User: The target is UPF0102 protein Spith_1087, from Spirochaetaceae.
Target sequence: MNRRAQGARGEEQAVSYLLAEGYRILERNFTGSAGEVDIIAVRGRTLVFVEVKSWKGFGMSDLEYALSPRKKERIVRTAREFLLRGGFDEERFDIRFDVVFIGRSGEVRHIPAAFDGTEDGTDCSGD
The starting binder is an antibody Fv, each chain numbered sequentially from its first residue, with binder residues marked H: or L: and target residues left unmarked: VH: QVQLKESGPDLVQPSQTLSLTCTVSGFSLTKYDVHWVRQPPGKGLEWVGTLHKDGIPFYNSALKSRLSISRDTSKNQVFLKLSSLETEDTAMYYCTRSTQRFPKAHGMDYWGQGTSVTVSS VL: DIQMTQTTSSLSASLGDRVTFSCRASQDVLDFLNWYQQKPDGTVKLLIFYAKNLESGVPSRFSGSGSGTDYSLTIANLEQEDFATYFCQQNLDHSYTFGSGTKLEIK

The two are predicted to dock like this:
Amino acid sequence: MNRRAQGARGEEQAVSYLLAEGYRILERNFTGSAGEVDIIAVRGRTLVFVEVKSWKGFGMSDLEYALSPRKKERIVRTAREFLLRGGFDEERFDIRFDVVFIGRSGEVRHIPAAFDGTEDGTDCSGD
Amino acid sequence: QVQLKESGPDLVQPSQTLSLTCTVSGFSLTKYDVHWVRQPPGKGLEWVGTLHKDGIPFYNSALKSRLSISRDTSKNQVFLKLSSLETEDTAMYYCTRSTQRFPKAHGMDYWGQGTSVTVSS
Amino acid sequence: DIQMTQTTSSLSASLGDRVTFSCRASQDVLDFLNWYQQKPDGTVKLLIFYAKNLESGVPSRFSGSGSGTDYSLTIANLEQEDFATYFCQQNLDHSYTFGSGTKLEIK
């Protein structure tokens, strides 16, 4: 199985997980000027921008390597573009950035609020 | 050209299982969600359940214990099974589709004609 | 489940009139609100999606408005084919709740 087929399979597993958790899918593979977001979903008032990654084991360092500061910034900029194009009122939604790890056998590890949307990655609130 | 067509029995008895088929053409079941919606005589539309394009079903909570929705993608068919029928299950049954793409996401853009089902002894 | 209320069960109007249909949600549906038309023969079609977007092939005399919990469908310049029943529906969550419908009758 080639890398595109493996990536597409992992993304479908992430979509299946999110649907089972009560999310509705708004967009897949949304491409903006700054980058791409793998899945955009909503549940209640929460609008979620999801990065899908392969998971090769347990470890906090895997999470940190999966989300470089540059990658986070590209995701946040792309998400802001989606919100503007769609006419979303950011005051009405709770915006969240998640990571979903997919194992080779279809295991799912969902990290809600994996990062916040601040430009420099700093969270002054202490969360 | 997108079409959905419902088929199945028009008269069934209480306690039996209703089996309906939605046959689609002009689109792939792997690219669109398919929904079942019913309308009892003189009443409004009621969502019954959804089969997402990824093969995951969602059911109306009031019907969930009696309801099964499945598909055969090679035959372009979606199936509804509703067990332990009651007279209150008498309705027009529609199948309809939706896309997952925003901004139309999950709007039911094409509907079948509906098929009438009467549950009586 | 999110409840959708259409308090008016029927409206009467004449050809050429402007009519407005109301729909209220039990909570903010964040513009995830659709409008459907059901003809007397039972045929159903999508008119408006995401509160204000006109479906392809639907005449421009139809428009959607509102936000939060209060939404409206307006038909300007009523034509013979517009006499039908109109349903709102939320699609914010997987319950896909419809309103009870408002029937538009010729006066």
Structures and effects alike are computed, inferred from how a structure prediction model scores the interface, and not measured. The first replacement is H:Q100D, in CDR-H3. What did H:Gln100 touch, and what does the mutant do?

Expert: The starting design's predicted placement is too uncertain to say what H:Gln100 touched. The predicted effect of H:Q100D is positive, and large. The mutant docks with confidence, and H:Asp100 lies lightly against Ile25, Leu26 and Glu27. Such slight contacts don't explain so big a gain. H:Q100D is kept, and this mutant becomes the reference, the best design so far.

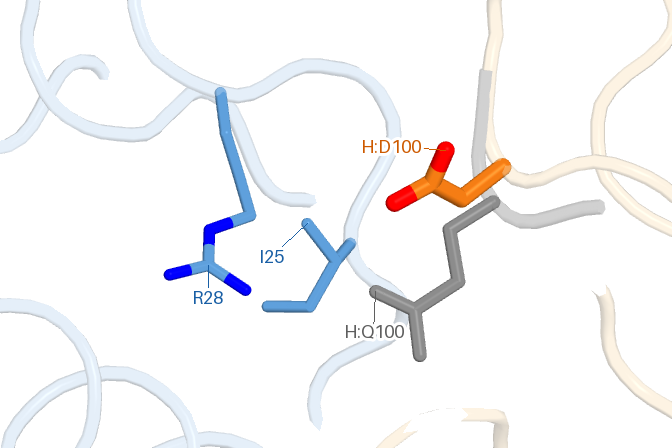
Close-up of H:Q100D near Ile25 and Arg28, with the old side chain in gray, the new one in orange and the target's residues in blue. Dashes in these pictures mark polar contacts in a single prediction; a bond that most other predictions lack is treated as absent in the text.

User: Next is L:L30Y, in CDR-L1. In the reference, L:Leu30 rests against Arg45, Arg92 and Phe93. Does a tyrosine do as well there?

Expert: No, predicted affinity falls sharply. The model no longer finds a placement it trusts, so there are no new contacts to read. A likely reason is size: tyrosine is bulkier than leucine and carries a polar hydroxyl. The reference keeps L:Leu30.

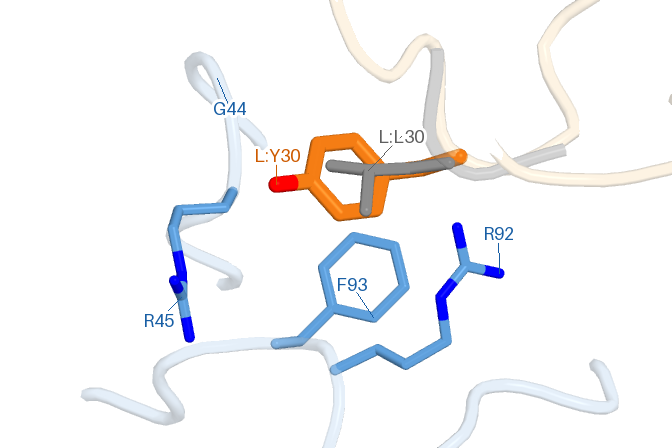
Close-up of L:L30Y beside Gly44, Arg45, Arg92 and Phe93.

User: Now two light-chain replacements together, L:D31Y + L:Y50L. L:Asp31, in CDR-L1, forms a salt bridge with Arg92, and L:Tyr50, in CDR-L2, lies against Phe88. What happens?

Expert: The pair is predicted to destabilize the complex strongly, again leaving no dependable placement. The mutant gives up a negative charge facing an arginine and an aromatic ring facing a phenylalanine, and either loss could plausibly hurt. The pair can't show which matters more. Neither replacement is kept.

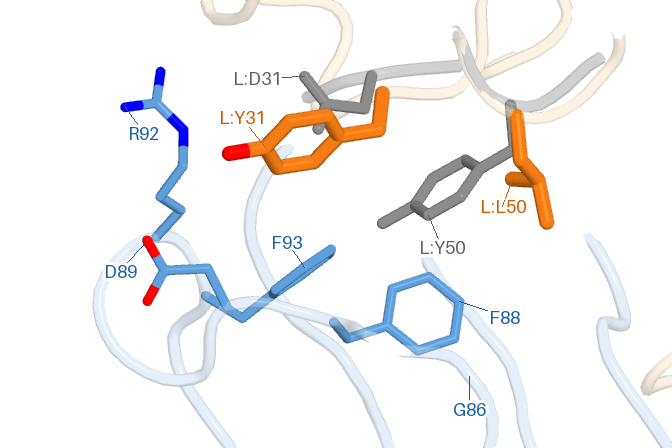
Close-up of L:D31Y and L:Y50L near Gly86, Phe88, Asp89, Arg92 and Phe93.

User: Then H:H106I + L:D31L + L:D93E. H:His106, in CDR-H3, lightly meets Arg24; L:Asp31 has its salt bridge with Arg92; L:Asp93, in CDR-L3, has no lasting contact with the target.

Expert: The predicted effect is negative, and large, with the binder's position lost once more. L:D31L takes away the charge that pairs with Arg92, as L:D31Y does, so that loss is a reasonable suspect. It comes with other replacements both times, though, so the blame stays unproven. The reference is unchanged.

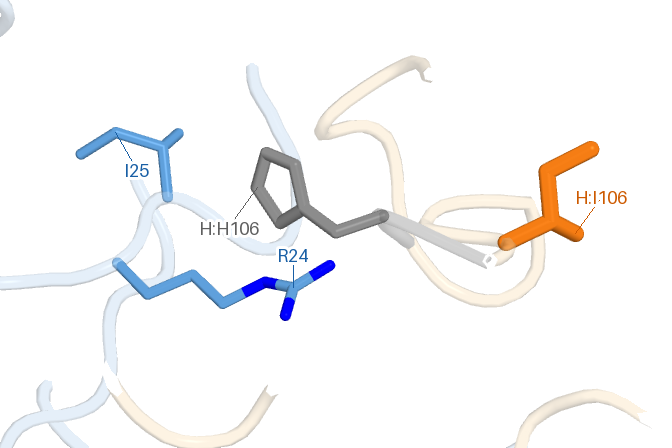
Close-up of H:H106I near Arg24 and Ile25.

User: What about L:L30I + L:Y50W? These are the leucine against Arg45, Arg92 and Phe93, and the tyrosine against Phe88. Both swaps look conservative.

Expert: Even so, predicted affinity drops a long way, and no reliable interface remains. Isoleucine is as greasy as leucine but branches differently, and tryptophan is larger than tyrosine, so shape may count at one or both positions. The mutant doesn't separate them, and both original residues stay.

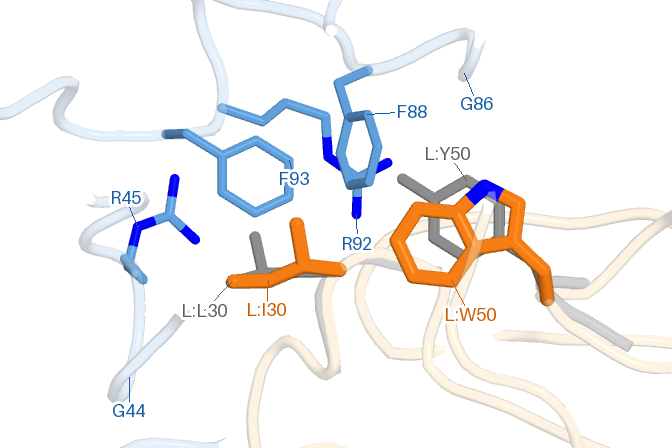
Close-up of L:L30I and L:Y50W near Gly44, Arg45, Gly86, Phe88, Arg92 and Phe93.

User: Next, L:L30F + L:Y96I. L:Leu30 has the contacts already described, while L:Tyr96, in CDR-L3, has no stable partner on the target.

Expert: This mutant is predicted to destabilize the complex, again by a wide margin, and its placement can't be trusted. Phenylalanine is hydrophobic but bulkier than leucine, which may be too much for the space beside Arg45, Arg92 and Phe93. L:Y96I could also contribute. Neither is carried forward.

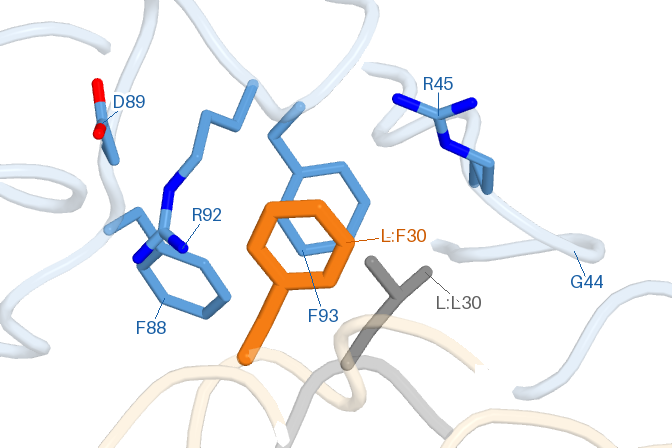
Close-up of L:L30F near Gly44, Arg45, Phe88, Asp89, Arg92 and Phe93.

User: Now one replacement on each chain, H:D54Y + L:D28W. H:Asp54, in CDR-H2, lightly meets Val15 and Arg28. L:Asp28, in CDR-L1, forms salt bridges with Arg45 and Arg92.

Expert: The predicted effect is negative, though here the model still places the binder, in a shifted position. H:Tyr54 reaches Glu12 and Val15 and hydrogen-bonds to Arg28. L:Trp28 covers Gly87, Phe88, Asp89, Arg92 and Phe93. Meanwhile L:Leu30 trades Arg45 and Arg92 for Leu47 and Phe88, and H:Phe102 leaves Phe82. The new contacts may not repay the lost salt bridges and the shift. The reference stands.

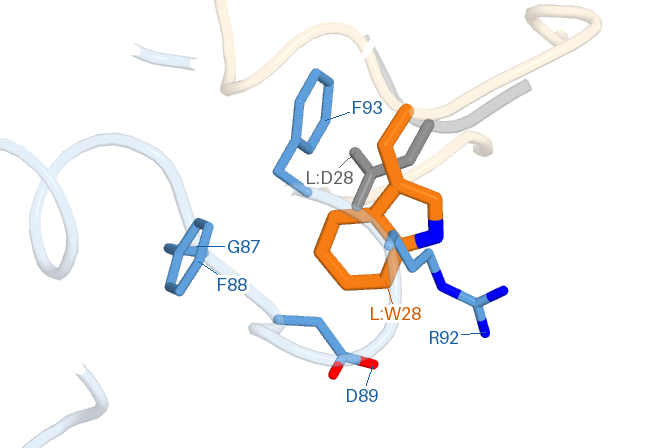
Close-up of L:D28W near Gly87, Phe88, Asp89, Arg92 and Phe93, with the old binder laid onto the new pose.

User: H:D54V comes alone, at that same spot near Val15 and Arg28. What does a small hydrophobic residue do?

Expert: Predicted affinity rises clearly. H:Val54 makes light contact with Glu12, Val15, Ser16, Leu19 and Arg28. Valine probably suits Val15 and Leu19 better than a charged aspartate does, and it removes a negative charge from the neighborhood of Glu12. H:D54V joins the reference.

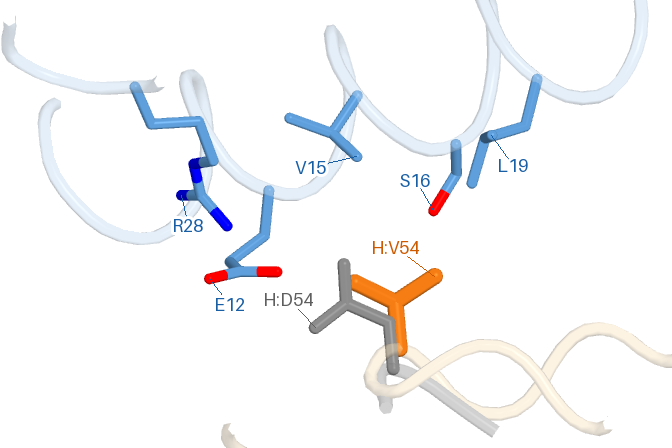
Close-up of H:D54V near Glu12, Val15, Ser16, Leu19 and Arg28.

User: Then H:F102M + H:H106W + L:D93W. H:Phe102, in CDR-H3, pairs backbone to backbone with Leu26 and sets its ring against Phe82, Gly86 and Phe88. H:His106 hydrogen-bonds to Arg24 and lies against it, and L:Asp93 just reaches Arg24.

Expert: The mutant is predicted to bind less well. H:Met102 still meets Phe82 and Phe88 but loses Gly86 and the backbone pairing with Leu26. H:Trp106 covers Arg24 and Leu26, while L:Trp93 touches Arg43 and Gly44 and gains a backbone hydrogen bond to Arg24. The lost pairing may outweigh the added tryptophan surface, but three replacements came together. None is kept.

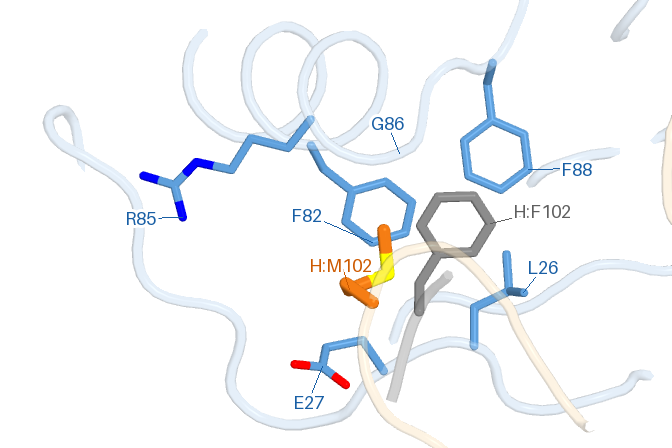
Close-up of H:F102M near Leu26, Glu27, Phe82, Arg85, Gly86 and Phe88.

User: Next is H:A105L + L:Y50W + L:L92Q. H:Ala105 brushes Leu26, L:Tyr50 sits against Phe88, and L:Leu92, in CDR-L3, lightly meets Arg24, Val42 and Gly44.

Expert: The predicted effect is strongly negative, and the binder's placement becomes unreliable. L:Y50W is again present, but so are two other changes. One possible factor is L:L92Q, which puts a polar side chain near Val42. The reference stays as it was.

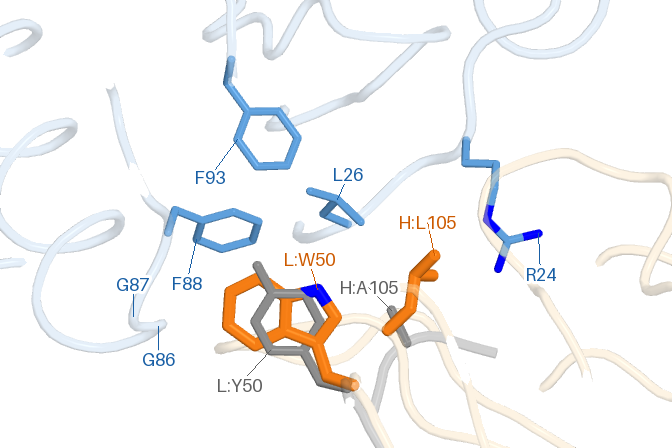
Close-up of H:A105L and L:Y50W near Arg24, Leu26, Gly86, Gly87, Phe88 and Phe93.

User: L:H94E is a single replacement in CDR-L3. L:His94 hydrogen-bonds to the backbone of Tyr23 and to Arg24, and also lies against Arg24. Does an acid beside that arginine help?

Expert: Predicted affinity is essentially unchanged. L:Glu94 still lies against Arg24, but both hydrogen bonds disappear and no salt bridge shows in their place. Elsewhere, H:Asp100 pairs through its backbone with Glu27, H:Ala105 meets Leu26, and L:Leu92 gains a backbone hydrogen bond to Arg24. These gains may offset the losses. L:His94 remains in the reference.

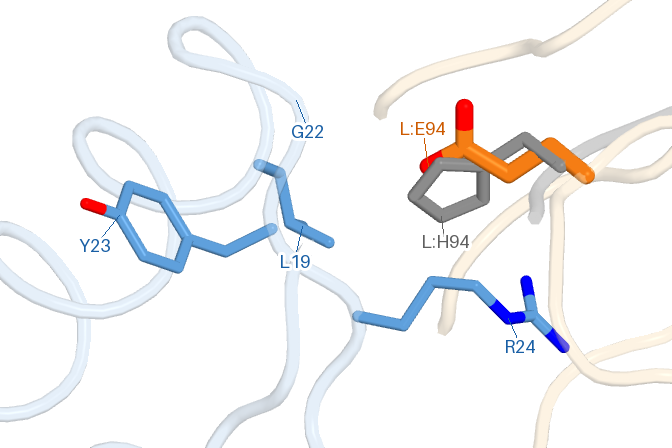
Close-up of L:H94E near Leu19, Gly22, Tyr23 and Arg24.

User: Now H:P103L + L:N91D. H:Pro103, in CDR-H3, has no settled contact, and L:Asn91, in CDR-L3, makes a backbone hydrogen bond to Arg24.

Expert: Together they are predicted to stabilize the complex, a clear gain. H:Leu103 nestles against Phe30, Phe82 and Arg85. L:Asp91 keeps the backbone hydrogen bond and adds a salt bridge with Arg24. H:Phe102 gives up Phe82 and Gly86 in exchange. Greasy contact and opposite charge both fit the gain, though their shares can't be split. Both replacements enter the reference.

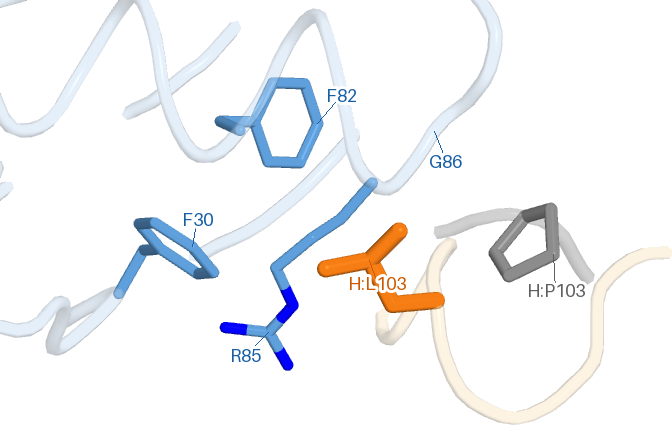
Close-up of H:P103L near Phe30, Phe82, Arg85 and Gly86, with the old binder laid onto the new pose.

User: L:H94N + L:S95L follows. L:His94 now hydrogen-bonds to the backbone of Tyr23 and lies against Arg24; L:Ser95 has no lasting contact.

Expert: Predicted affinity rises again, by a clear step. Yet L:Asn94 simply keeps both of histidine's contacts, and L:Leu95 stays without a partner on the target. The contacts therefore don't explain the gain, nor say which replacement brings it. Both are kept.

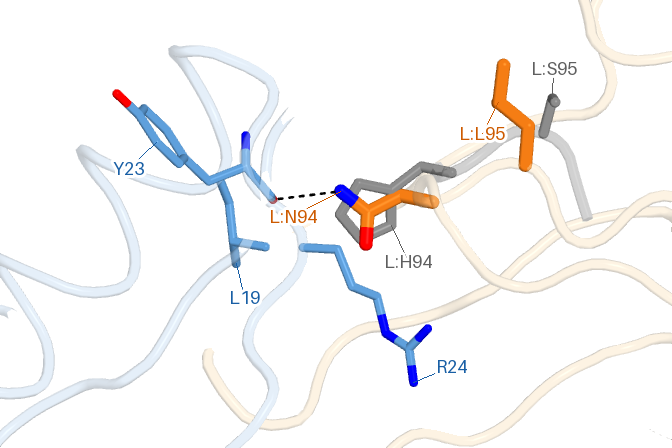
Close-up of L:H94N and L:S95L near Leu19, Tyr23 and Arg24.

User: Next, H:D33N + H:K53S + H:H106N. H:Asp33, in CDR-H1, has no stable contact; H:Lys53, in CDR-H2, grazes Arg28; H:His106 hydrogen-bonds to Arg24.

Expert: The predicted effect is positive, and clear, even though H:Asn106 loses the bond to Arg24. H:Asn33 still has no partner, and H:Ser53 still grazes Arg28. Taking a positive lysine away from an arginine may help, but the trio doesn't isolate it. All three join the reference.

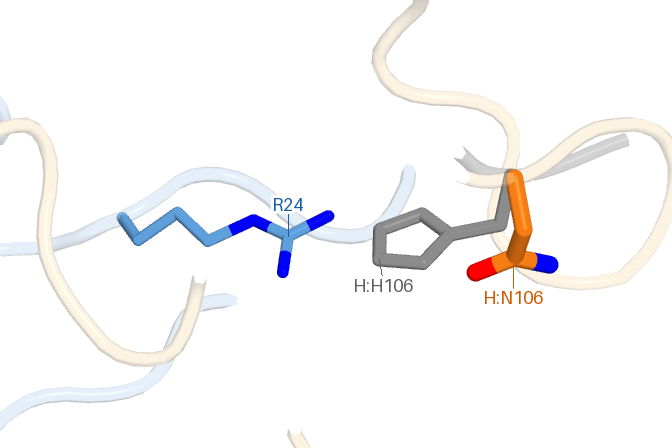
Close-up of H:H106N near Arg24.

User: And H:F102G + L:D28Q + L:F32L? H:Phe102 has backbone hydrogen bonds with Leu26 and Glu27, and its ring meets Leu26, Phe82 and Phe88. L:Asp28 bridges Arg45 and Arg92, and L:Phe32, in CDR-L1, touches Leu26, Phe88 and Phe93.

Expert: This mutant is predicted to weaken the complex. H:Gly102 keeps only the backbone hydrogen bond to Glu27, L:Gln28 merely grazes Arg45, and L:Leu32 loses Phe93. H:Arg101 also ends up near Arg28, positive beside positive. Lost aromatic surface and lost charge pairing both fit the fall, with no way to apportion it. The three are dropped.

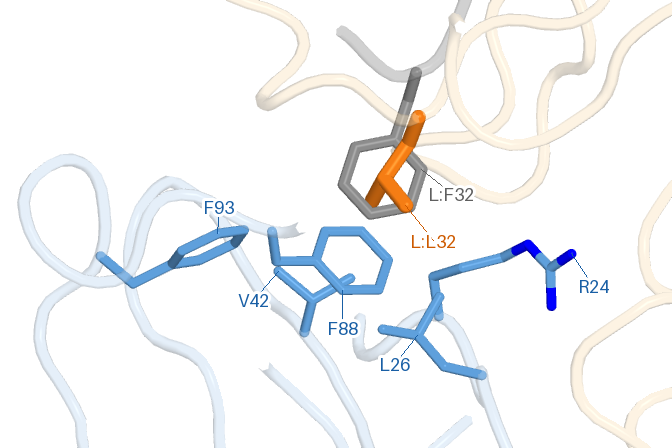
Close-up of L:F32L near Arg24, Leu26, Val42, Phe88 and Phe93.

User: Which design is best overall, then?

Expert: It is the reference that carries H:D33N, H:K53S, H:D54V, H:Q100D, H:P103L, H:H106N, L:N91D, L:H94N and L:S95L. Its predicted affinity is far above the starting design's, and its modelled interface is confident. Whether it truly binds is unknown.
Final sequence: VH: QVQLKESGPDLVQPSQTLSLTCTVSGFSLTKYNVHWVRQPPGKGLEWVGTLHSVGIPFYNSALKSRLSISRDTSKNQVFLKLSSLETEDTAMYYCTRSTDRFLKANGMDYWGQGTSVTVSS VL: DIQMTQTTSSLSASLGDRVTFSCRASQDVLDFLNWYQQKPDGTVKLLIFYAKNLESGVPSRFSGSGSGTDYSLTIANLEQEDFATYFCQQDLDNLYTFGSGTKLEIK

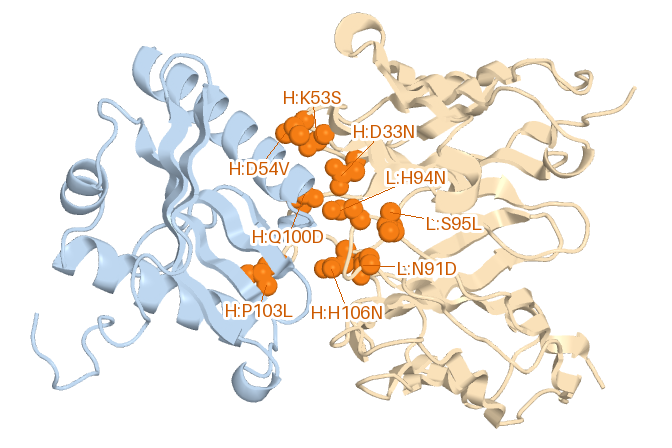
The whole final complex, with the target in pale blue, the binder in pale orange and the side chains that differ from the start as orange spheres.

User: What does this target want from a binder?

Expert: The predictions favor three things.

First, hydrophobic side chains of the right shape. L:30 favors leucine: tyrosine alone fails badly, and phenylalanine and isoleucine fail in company. H:54 favors small, greasy valine near Val15, beside H:His52, H:Ile56 and H:Phe58, which meet Leu19 and were never varied. H:Phe102, L:Phe32 and L:Tyr50 supply aromatic surface around Phe88; every mutant that changes them does worse, though always alongside other changes. H:Leu103 adds contact with Phe30 and Phe82.

Second, acids facing the arginines: L:Asp28 toward Arg45 and Arg92, L:Asp31 toward Arg92, and L:Asp91 toward Arg24. Mutants lacking either of the first two do worse, but never in isolation. An acid is no guarantee, since L:H94E changes nothing; at L:94, asparagine keeps the useful contacts.

Third, backbone hydrogen bonds from CDR-H3 to Leu26 and Glu27. H:Asp100 belongs in this loop, for reasons the contacts leave open.

What to avoid is bulk at L:30, loss of the acids at L:28 and L:31, and, more tentatively, positive charge near Arg28.